# Fitting a helical minibinder to a CENP-V/GFA domain

A protein surface that mixes hydrocarbon side chains with charges and exposed backbone poses an awkward problem: a partner must cover the greasy parts without stranding polar groups away from water. Such a site, on a CENP-V/GFA domain-containing protein from Pseudomonadota, was the target of an 81-residue minibinder. All structures and outcomes here were computed, so they are plausible predictions that no experiment has checked.

Target sequence: MPKIKGSCLCGEVTYYSTAEEPTMTAVCHCPDCQKQSGSAFSTNVLVPISSVVFEGDCRKQYVVKGASGEDVTRNFCGNCGSPLTTELPAFNDLAAVKAGTMVDSSWVKPDIQIWCDNTKPWSKIDEDIKSAGANPG

Starting binder: GYHFGMNEEEAQMMLEMIMIMSRNKLRLLKRKARRDGYSDEEFAAGLAEIRAEQAAMLKKYGFAEAAPEHEELVARVLAEQ

Computed backbone of the complex, before any changes:
């Protein structure tokens, strides 16, 4: 069955991707990822938006306009709050699956870490991951 | 400036991600070609599709001048064991 699959904390929302492999994987240190995750970063497995199938009745969406004018849609569980994916149509119609919600993320090897000027001093950076965007903090 | 509103640092980050996506697609094409015994025509079609998608993405985000760097990437991935 799908390599990319997961659930929220309470199990009421599940998802999988029909993609055999991620388009890419990235660690993101931007402030939005920090606030959404409650962590210093999120680890994102990027797949086409169209490849993601959700199941369960309590999925909610938080939608804002991005700088391009296109929507950024954050899918989360309305019962337990777990963030599951962020849909980025302006970025090649990709969805960022939150690796921490995947059933098995042991195979994830991030290709890049981005927004590194926003790293937190209380959270160690994995220096083996290529850094891009604002300078590593 | 974002190139959909990106400043220079954001634009560099975007270009690097675009190149990584293409590298990953090229590597996947090679793995599928080995696994499934692609003909030369099937491989050429897959490669042409990746090139067309990349060219469209580079143009969409204002990086059309990076096309030579993409061709270098293609050559590099094709040479990998």
């Amino acid at each position: 069955m799908p390599k990319i699959k997961g659930s929220c904390l309470c199990g009421e929302v599940t998802y999988y991707s029909t993609a055999e492999e991620p388009t890419m994987t990235a660690v993101c240190h931007c402030p939005d990822c920090q606030k959404q995750s409650g962590s210093a970063f999120s680890t994102n497995v990027l797949v086409p938006i169209s490849s993601v199938v959700f199941e369960g009745d309590c999925r909610k969406q938080y939608v804002v306009k991005g700088a391009s004018g296109e929507d950024v849609t954050r899918n989360f569980c309305g019962n337990c709050g777990s963030p599951l994916t962020t849909e980025l149509p302006a970025f090649n119609d990709l969805a960022a699956v939150k690796a921490g919600t995947m059933v098995d993320s042991s195979w994830v090897k991030p290709d890049i870490q981005i927004w590194c000027d926003n790293t937190k001093p209380w959270s160690k950076i994995d220096e083996d991951i290529k850094s891009a965007g604002a300078n590593p903090g | 400036g974002y190139h959909f509103g990106m400043n220079e640092e954001e634009a560099q980050m975007m270009l690097e991600m675009i190149m990584i996506m293409s590298r990953n697609k090229l590597r996947l094409l090679k793995r599928k070609a080995r696994r499934d015994g692609y003909s030369d025509e099937e491989f050429a079609a897959g490669l042409a599709e990746i090139r067309a998608e990349q060219a469209a993405m580079l143009k969409k985000y204002g990086f059309a001048e990076a096309a030579p760097e993409h061709e270098e990437l293609v050559a590099r991935v094709l040479a990998e064991q």

Each round made paired swaps in the binder and compared the result with the reference, the best design up to that point.

## 1. R35N and Y61N

Binder Arg35, on helix 1, grazed target Glu20, while Tyr61, on helix 2, hydrogen-bonded to the backbone of target Ala90. The prediction was that the swaps left binding about unchanged, and the start remained the reference. Neither asparagine made a steady contact, suggesting that the original interactions contributed little.

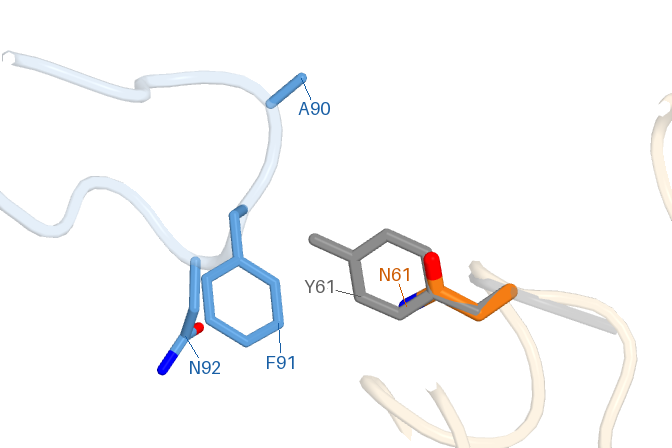
Y61N beside target Ala90, Phe91 and Asn92, with the old side chain gray, the new one orange and target residues blue. Here and below, any dashes link polar atoms that lie close in one sampled model; the description keeps to bonds found in a majority of the models.

## 2. M17L and R23N

On helix 1, binder Met17 lay against target Met24, Phe91 and Ile114, and binder Arg23 formed a salt bridge with target Asp111. Under these swaps, predicted affinity went down. Leu17 exchanged target Ile114 for Ile112, Asn23 lost the bridge, and binder Glu10 left target Trp115. Altered packing or the missing charge pair could have been responsible.

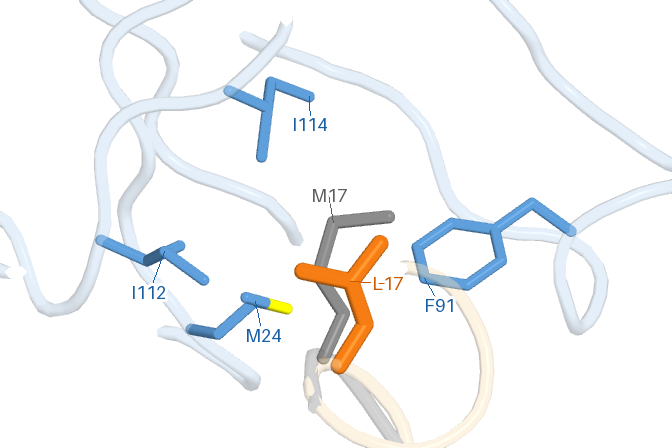
M17L among target Met24, Phe91, Ile112 and Ile114.

## 3. Y2N and M13V

Binder Tyr2, in a loop, had no steady partner, whereas Met13, on helix 1, touched target Ile114, Trp115, Ala132 and Gly133. Modelled binding stayed level, and the swaps were not kept. Asn2 remained free, Val13 retained all but Gly133, and binder Lys60 gained a salt bridge to target Glu70. A smaller hydrophobic residue apparently sufficed at 13.

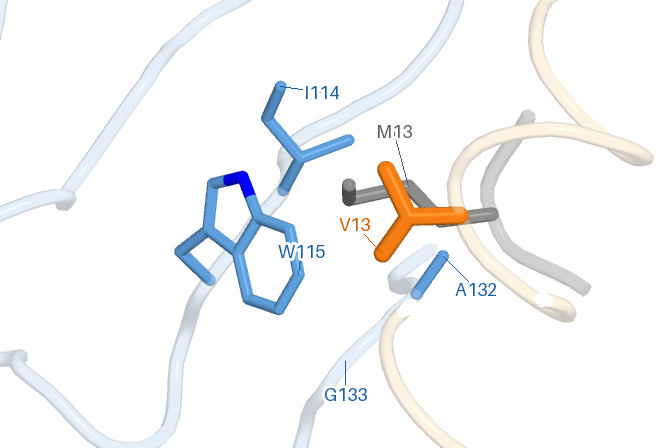
M13V beside target Ile114, Trp115, Ala132 and Gly133.

## 4. M17W and I20Y

Binder Met17 and Ile20, a helical turn apart, shared target Met24, with Ile20 also meeting target Asp111 and Ile112. This variant was predicted to be a far worse binder. It could not be placed reliably on the target. The large rings may have overfilled a space suited to aliphatic chains.

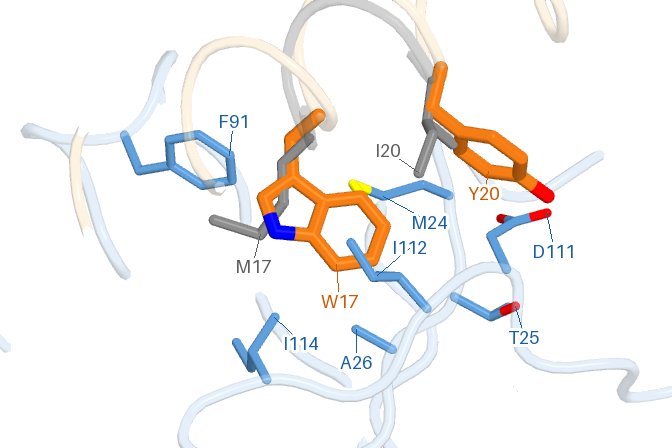
M17W and I20Y laid onto the earlier design's pose, near target Met24, Phe91, Asp111 and Ile112.

## 5. M13Y and I20N

Binder Met13 covered the target's Ile114 and Trp115 patch, and binder Ile20 its Met24 and Ile112 patch. Against the reference, the computed outcome was strongly negative. No dependable bound arrangement emerged. Crowding by tyrosine and the cost of burying asparagine's amide were both plausible causes.

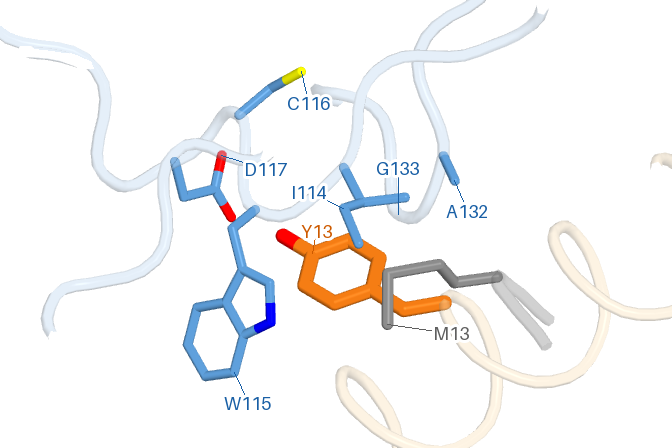
M13Y near target Ile114, Trp115, Asp117 and Ala132.

## 6. E9S and E16D

On helix 1, binder Glu9 sat near the like charge of target Asp117, while binder Glu16 only brushed target Ile112 and Lys130 through Ala132. The swaps were predicted to strengthen binding, and this variant became the reference.

Ser9 hydrogen-bonded to the backbone of target Ala134, and the shorter Asp16 settled against target Lys130 in a salt bridge. Relief of repulsion and a better placed carboxylate probably helped, although their shares could not be separated.

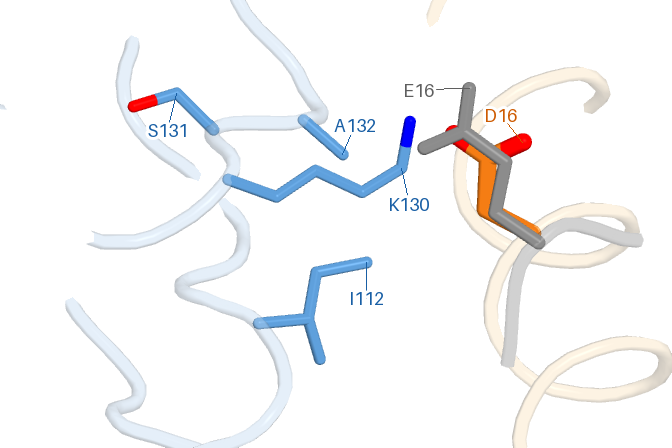
E16D beside target Ile112, Lys130, Ser131 and Ala132.

## 7. M13I and M21S

Binder Met13 rested on the target's Ile114 and Trp115, and Met21, further along helix 1, on target Thr23 and Asn92. Predicted affinity fell steeply. Ile13 kept most of its position's contacts, but Ser21 scarcely reached Thr23 and binder Ser9 lost its hydrogen bond. Since valine had been tolerated at 13, lost packing at 21 was the likelier, though unproven, cause.

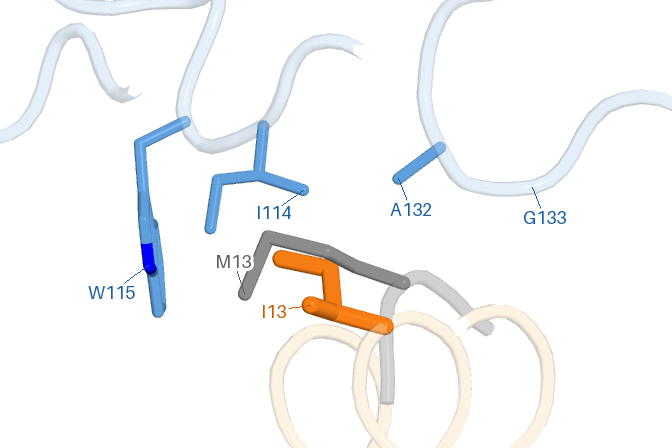
M13I against target Ile114, Trp115, Ala132 and Gly133.

## 8. M13V and M17R

Both binder methionines touched target Ile114, with Met17 also reaching target Met24 and Phe91. Modelled binding dropped sharply, and no convincing complex formed. The tolerance of M13V in round 3 pointed toward Arg17, whose charge would be poorly solvated among these hydrophobic side chains.

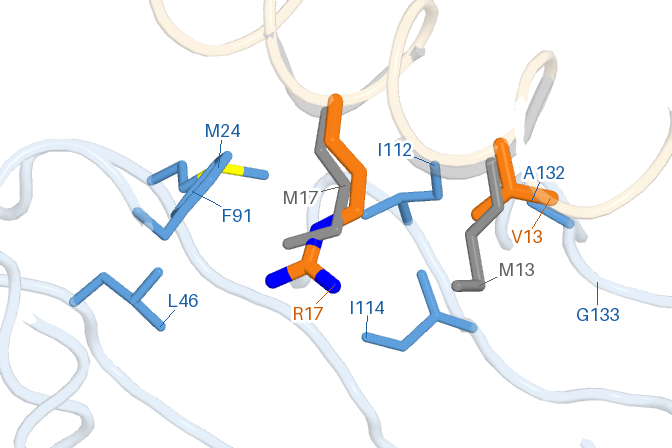
M17R and M13V overlaid on the earlier design's pose, near target Met24, Phe91, Ile114 and Ala132.

## 9. H3P and Q54T

Neither binder His3, in the opening loop, nor Gln54, on helix 2, touched the target steadily. The variant emerged as a better binder in the prediction and became the reference.

The new residues made no steady contact either. Elsewhere, binder Met21, Lys25 and Lys60 gained contacts with target Phe91, Thr23 and Glu70, respectively. An indirect effect on the binder's shape was possible, but local contacts offered no explanation.

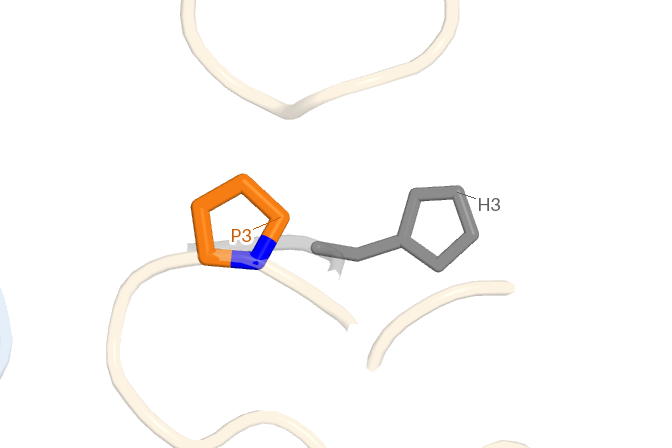
H3P, with no target residue near enough to be drawn.

## 10. M13N and M21L

Binder Met13 lay on the target's Ile114 and Trp115 patch, while binder Met21 now spanned target Thr23, Phe91 and Asn92. The computed effect on binding was negative. Leu21 kept those partners and added target Met24. Asn13 hydrogen-bonded to the Trp115 backbone but left Ile114, and binder Asp16 lost its salt bridge. New hydrogen bonds apparently did not repay these losses.

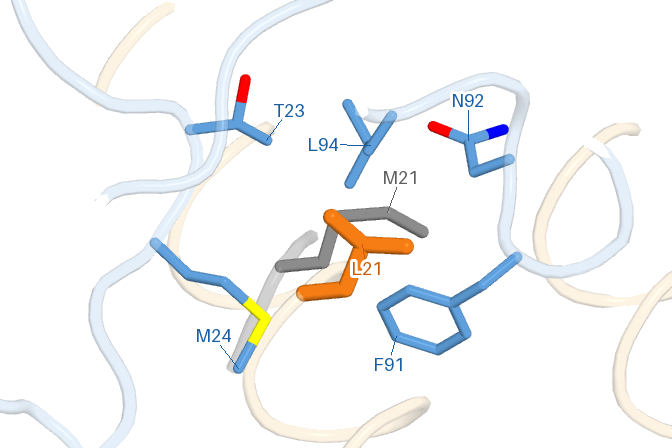
M21L among target Thr23, Met24, Phe91, Asn92 and Leu94.

## 11. E10Q and L28R

On helix 1, binder Glu10 leaned on target Trp115, and binder Leu28 on target Glu21. Binding was predicted to be essentially unchanged, so the reference stood. Both replacements kept these contacts, and binder Arg31 gained a salt bridge with Glu21. Water competes well for peripheral charges, which may explain the lack of benefit.

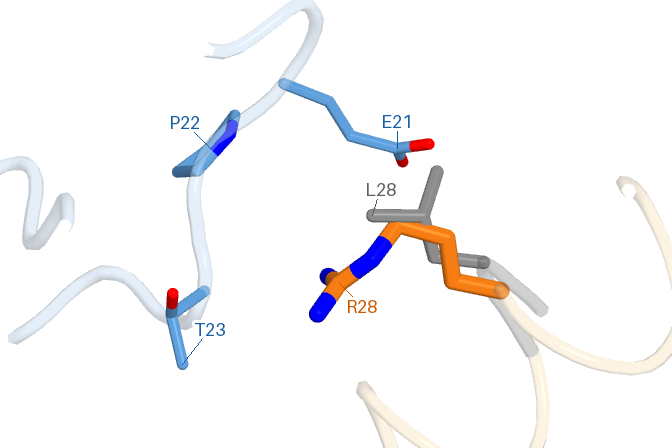
L28R beside target Glu21, Pro22 and Thr23.

## 12. S9Y and D16N

Binder Ser9 bonded to the backbone of target Ala134, and binder Asp16 paired with target Lys130. With these swaps, expected affinity went down. Tyr9 spread over target Trp115, Asp117, Gly133 and Ala134 and bonded to the Asp117 backbone, while Asn16 held Lys130 by a hydrogen bond. The broader contact perhaps failed to offset the lost charge pair.

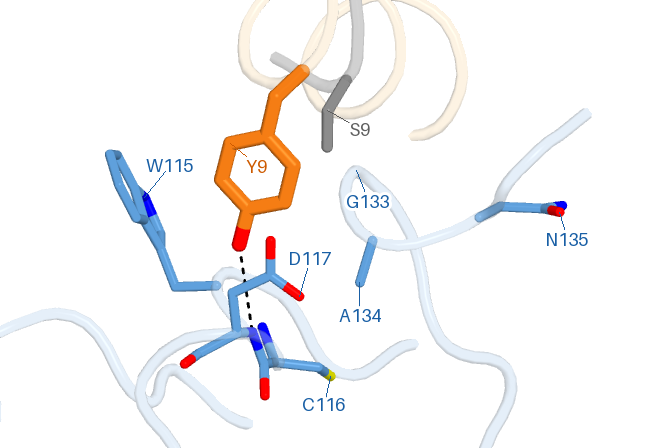
S9Y near target Trp115, Asp117, Gly133 and Ala134.

## 13. S9E and M57Q

Binder Ser9 engaged target Ala134, and Met57, on helix 2, covered target Phe91 and Asn92. Predicted binding dropped a long way. Glu9 again faced the like charge of target Asp117, Gln57 kept only Asn92, and binder Lys60 lost its salt bridge. Repulsion and poorer coverage of Phe91 may have added together.

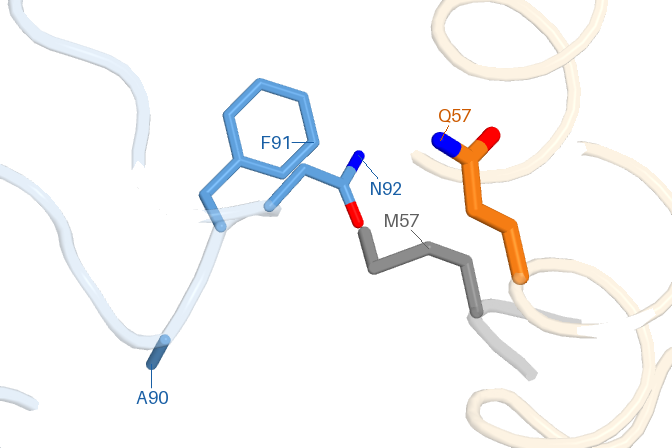
M57Q beside target Ala90, Phe91 and Asn92.

## 14. F4V and I18V

Binder Phe4, in the opening loop, rested on target Ser68, and Ile18, on helix 1, skimmed target Phe91. The model marked this as a probably worse binder. Neither valine reached the target steadily, and binder Met57 slipped off Phe91. Shortening these side chains seemed to loosen the packing beyond their own positions.

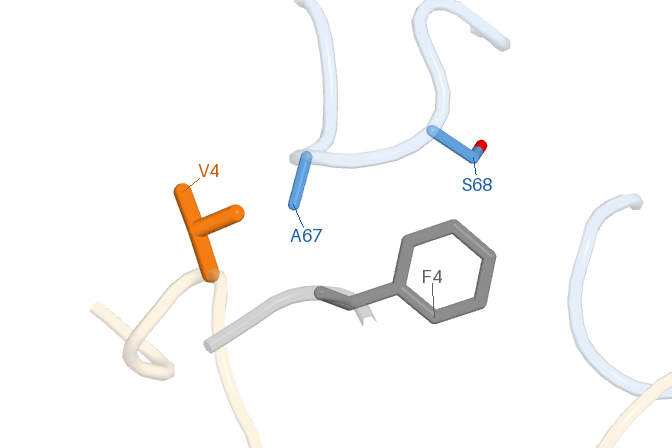
F4V near target Ala67 and Ser68.

## 15. R31K and M57L

Binder Arg31, on helix 1, lightly touched target Glu21, while binder Met57 lay over target Phe91 and Asn92. The computed comparison was flat, and the reference was retained. Lys31 formed a salt bridge with Glu21, and Leu57 kept both of methionine's partners. Leucine appeared to be an adequate hydrophobic substitute.

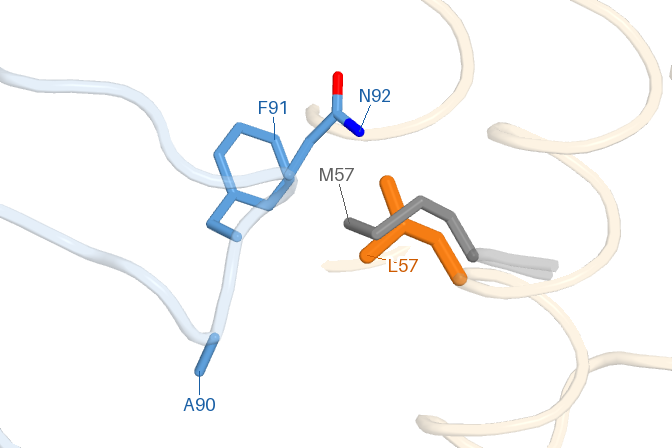
M57L against target Ala90, Phe91 and Asn92.

## 16. E53R and M57R

On helix 2, binder Glu53 grazed target Asn92, a turn from where binder Met57 met target Phe91 and Asn92. The swaps were predicted to weaken binding greatly. Arg53 found no steady partner, Arg57 lost Phe91, and binder Lys60 parted from target Glu70. As with glutamine, a polar group at 57 probably suited the aromatic ring poorly, though Arg53 may have contributed.

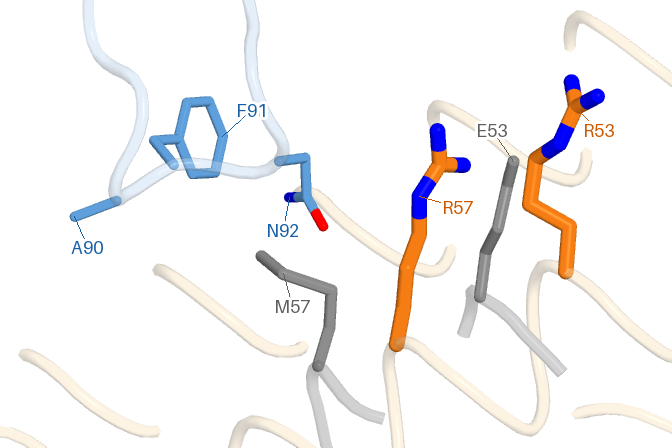
M57R and E53R near target Ala90, Phe91 and Asn92.

## 17. M13F and M57S

Binder Met13 and Met57 held separate patches, around target Trp115 and Phe91 respectively. Modelled affinity fell far below the reference. The binder shifted, with Phe13 meeting target Ile112, Ile114 and Pro136, and Ser57 hardly reaching target Asn92. A bulky ring at one patch and lost coverage at the other may together have unseated it.

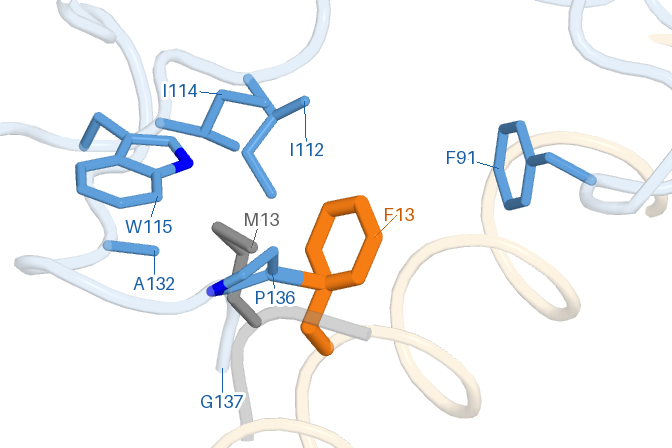
M13F among target Ile112, Ile114, Trp115 and Pro136.

## 18. M17I and R23E

Binder Met17 sat among target Met24, Phe91 and Ile114, and binder Arg23 paired with target Asp111. Predicted binding declined. Ile17 kept the same neighbours, but Glu23 made no steady contact and binder Tyr61 lost its hydrogen bond. As in round 2, the broken salt bridge was a plausible cause that could not be separated from branching at 17.

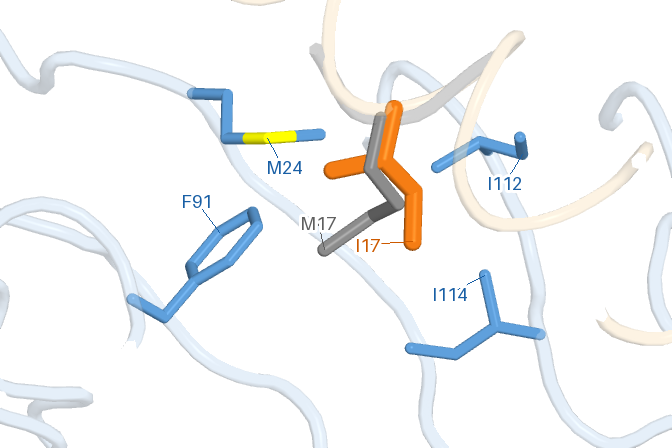
M17I among target Met24, Phe91, Ile112 and Ile114.

## 19. M21W and M57F

Binder Met21 and Met57 converged from different helices on target Phe91 and Asn92. The variant was expected to be a worse binder. Phe57 kept both contacts, but Trp21 lost Phe91, and the salt bridge of binder Asp16 disappeared. Rigid rings probably shared this space less easily than flexible methionines.

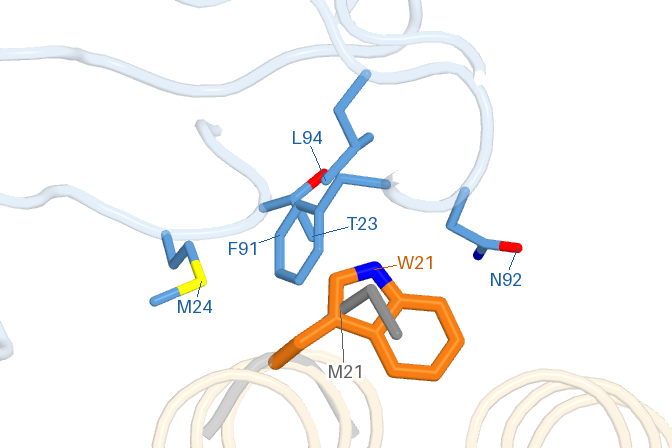
M21W beside target Thr23, Met24, Phe91, Asn92 and Leu94.

## The resulting design and the target's preferences

The best design was that of round 9, carrying H3P, E9S, E16D and Q54T. It was predicted to bind far better than the start, with a confidently modelled interface.

Final binder: GYPFGMNESEAQMMLDMIMIMSRNKLRLLKRKARRDGYSDEEFAAGLAEIRAETAAMLKKYGFAEAAPEHEELVARVLAEQ

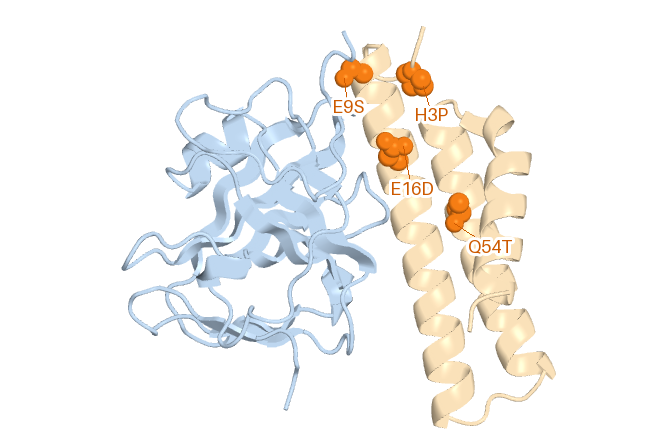
The whole final complex, with the target pale blue, the binder pale orange and side chains that differ from the start as orange spheres.

The predictions favored an aliphatic core, with binder Met13, Met17, Ile20, Met21 and Met57 covering the surface around target Met24, Phe91, Ile112, Ile114 and Trp115. Valine was tolerated at 13 and leucine at 57, whereas every variant altered at 17, 20 or 21 fared worse. Because swaps came in pairs, these assignments remained inferences.

Around that core, the favored binder had a small neutral hydrogen-bonding residue at 9, aspartate at 16 for target Lys130, arginine at 23 for target Asp111, and full-sized hydrophobic residues at 4 and 18. Added salt bridges to target Glu21 brought no evident gain. The predictions argued against an acid facing target Asp117, against aromatic bulk in the core, and against polar or charged side chains where the target offered hydrocarbon.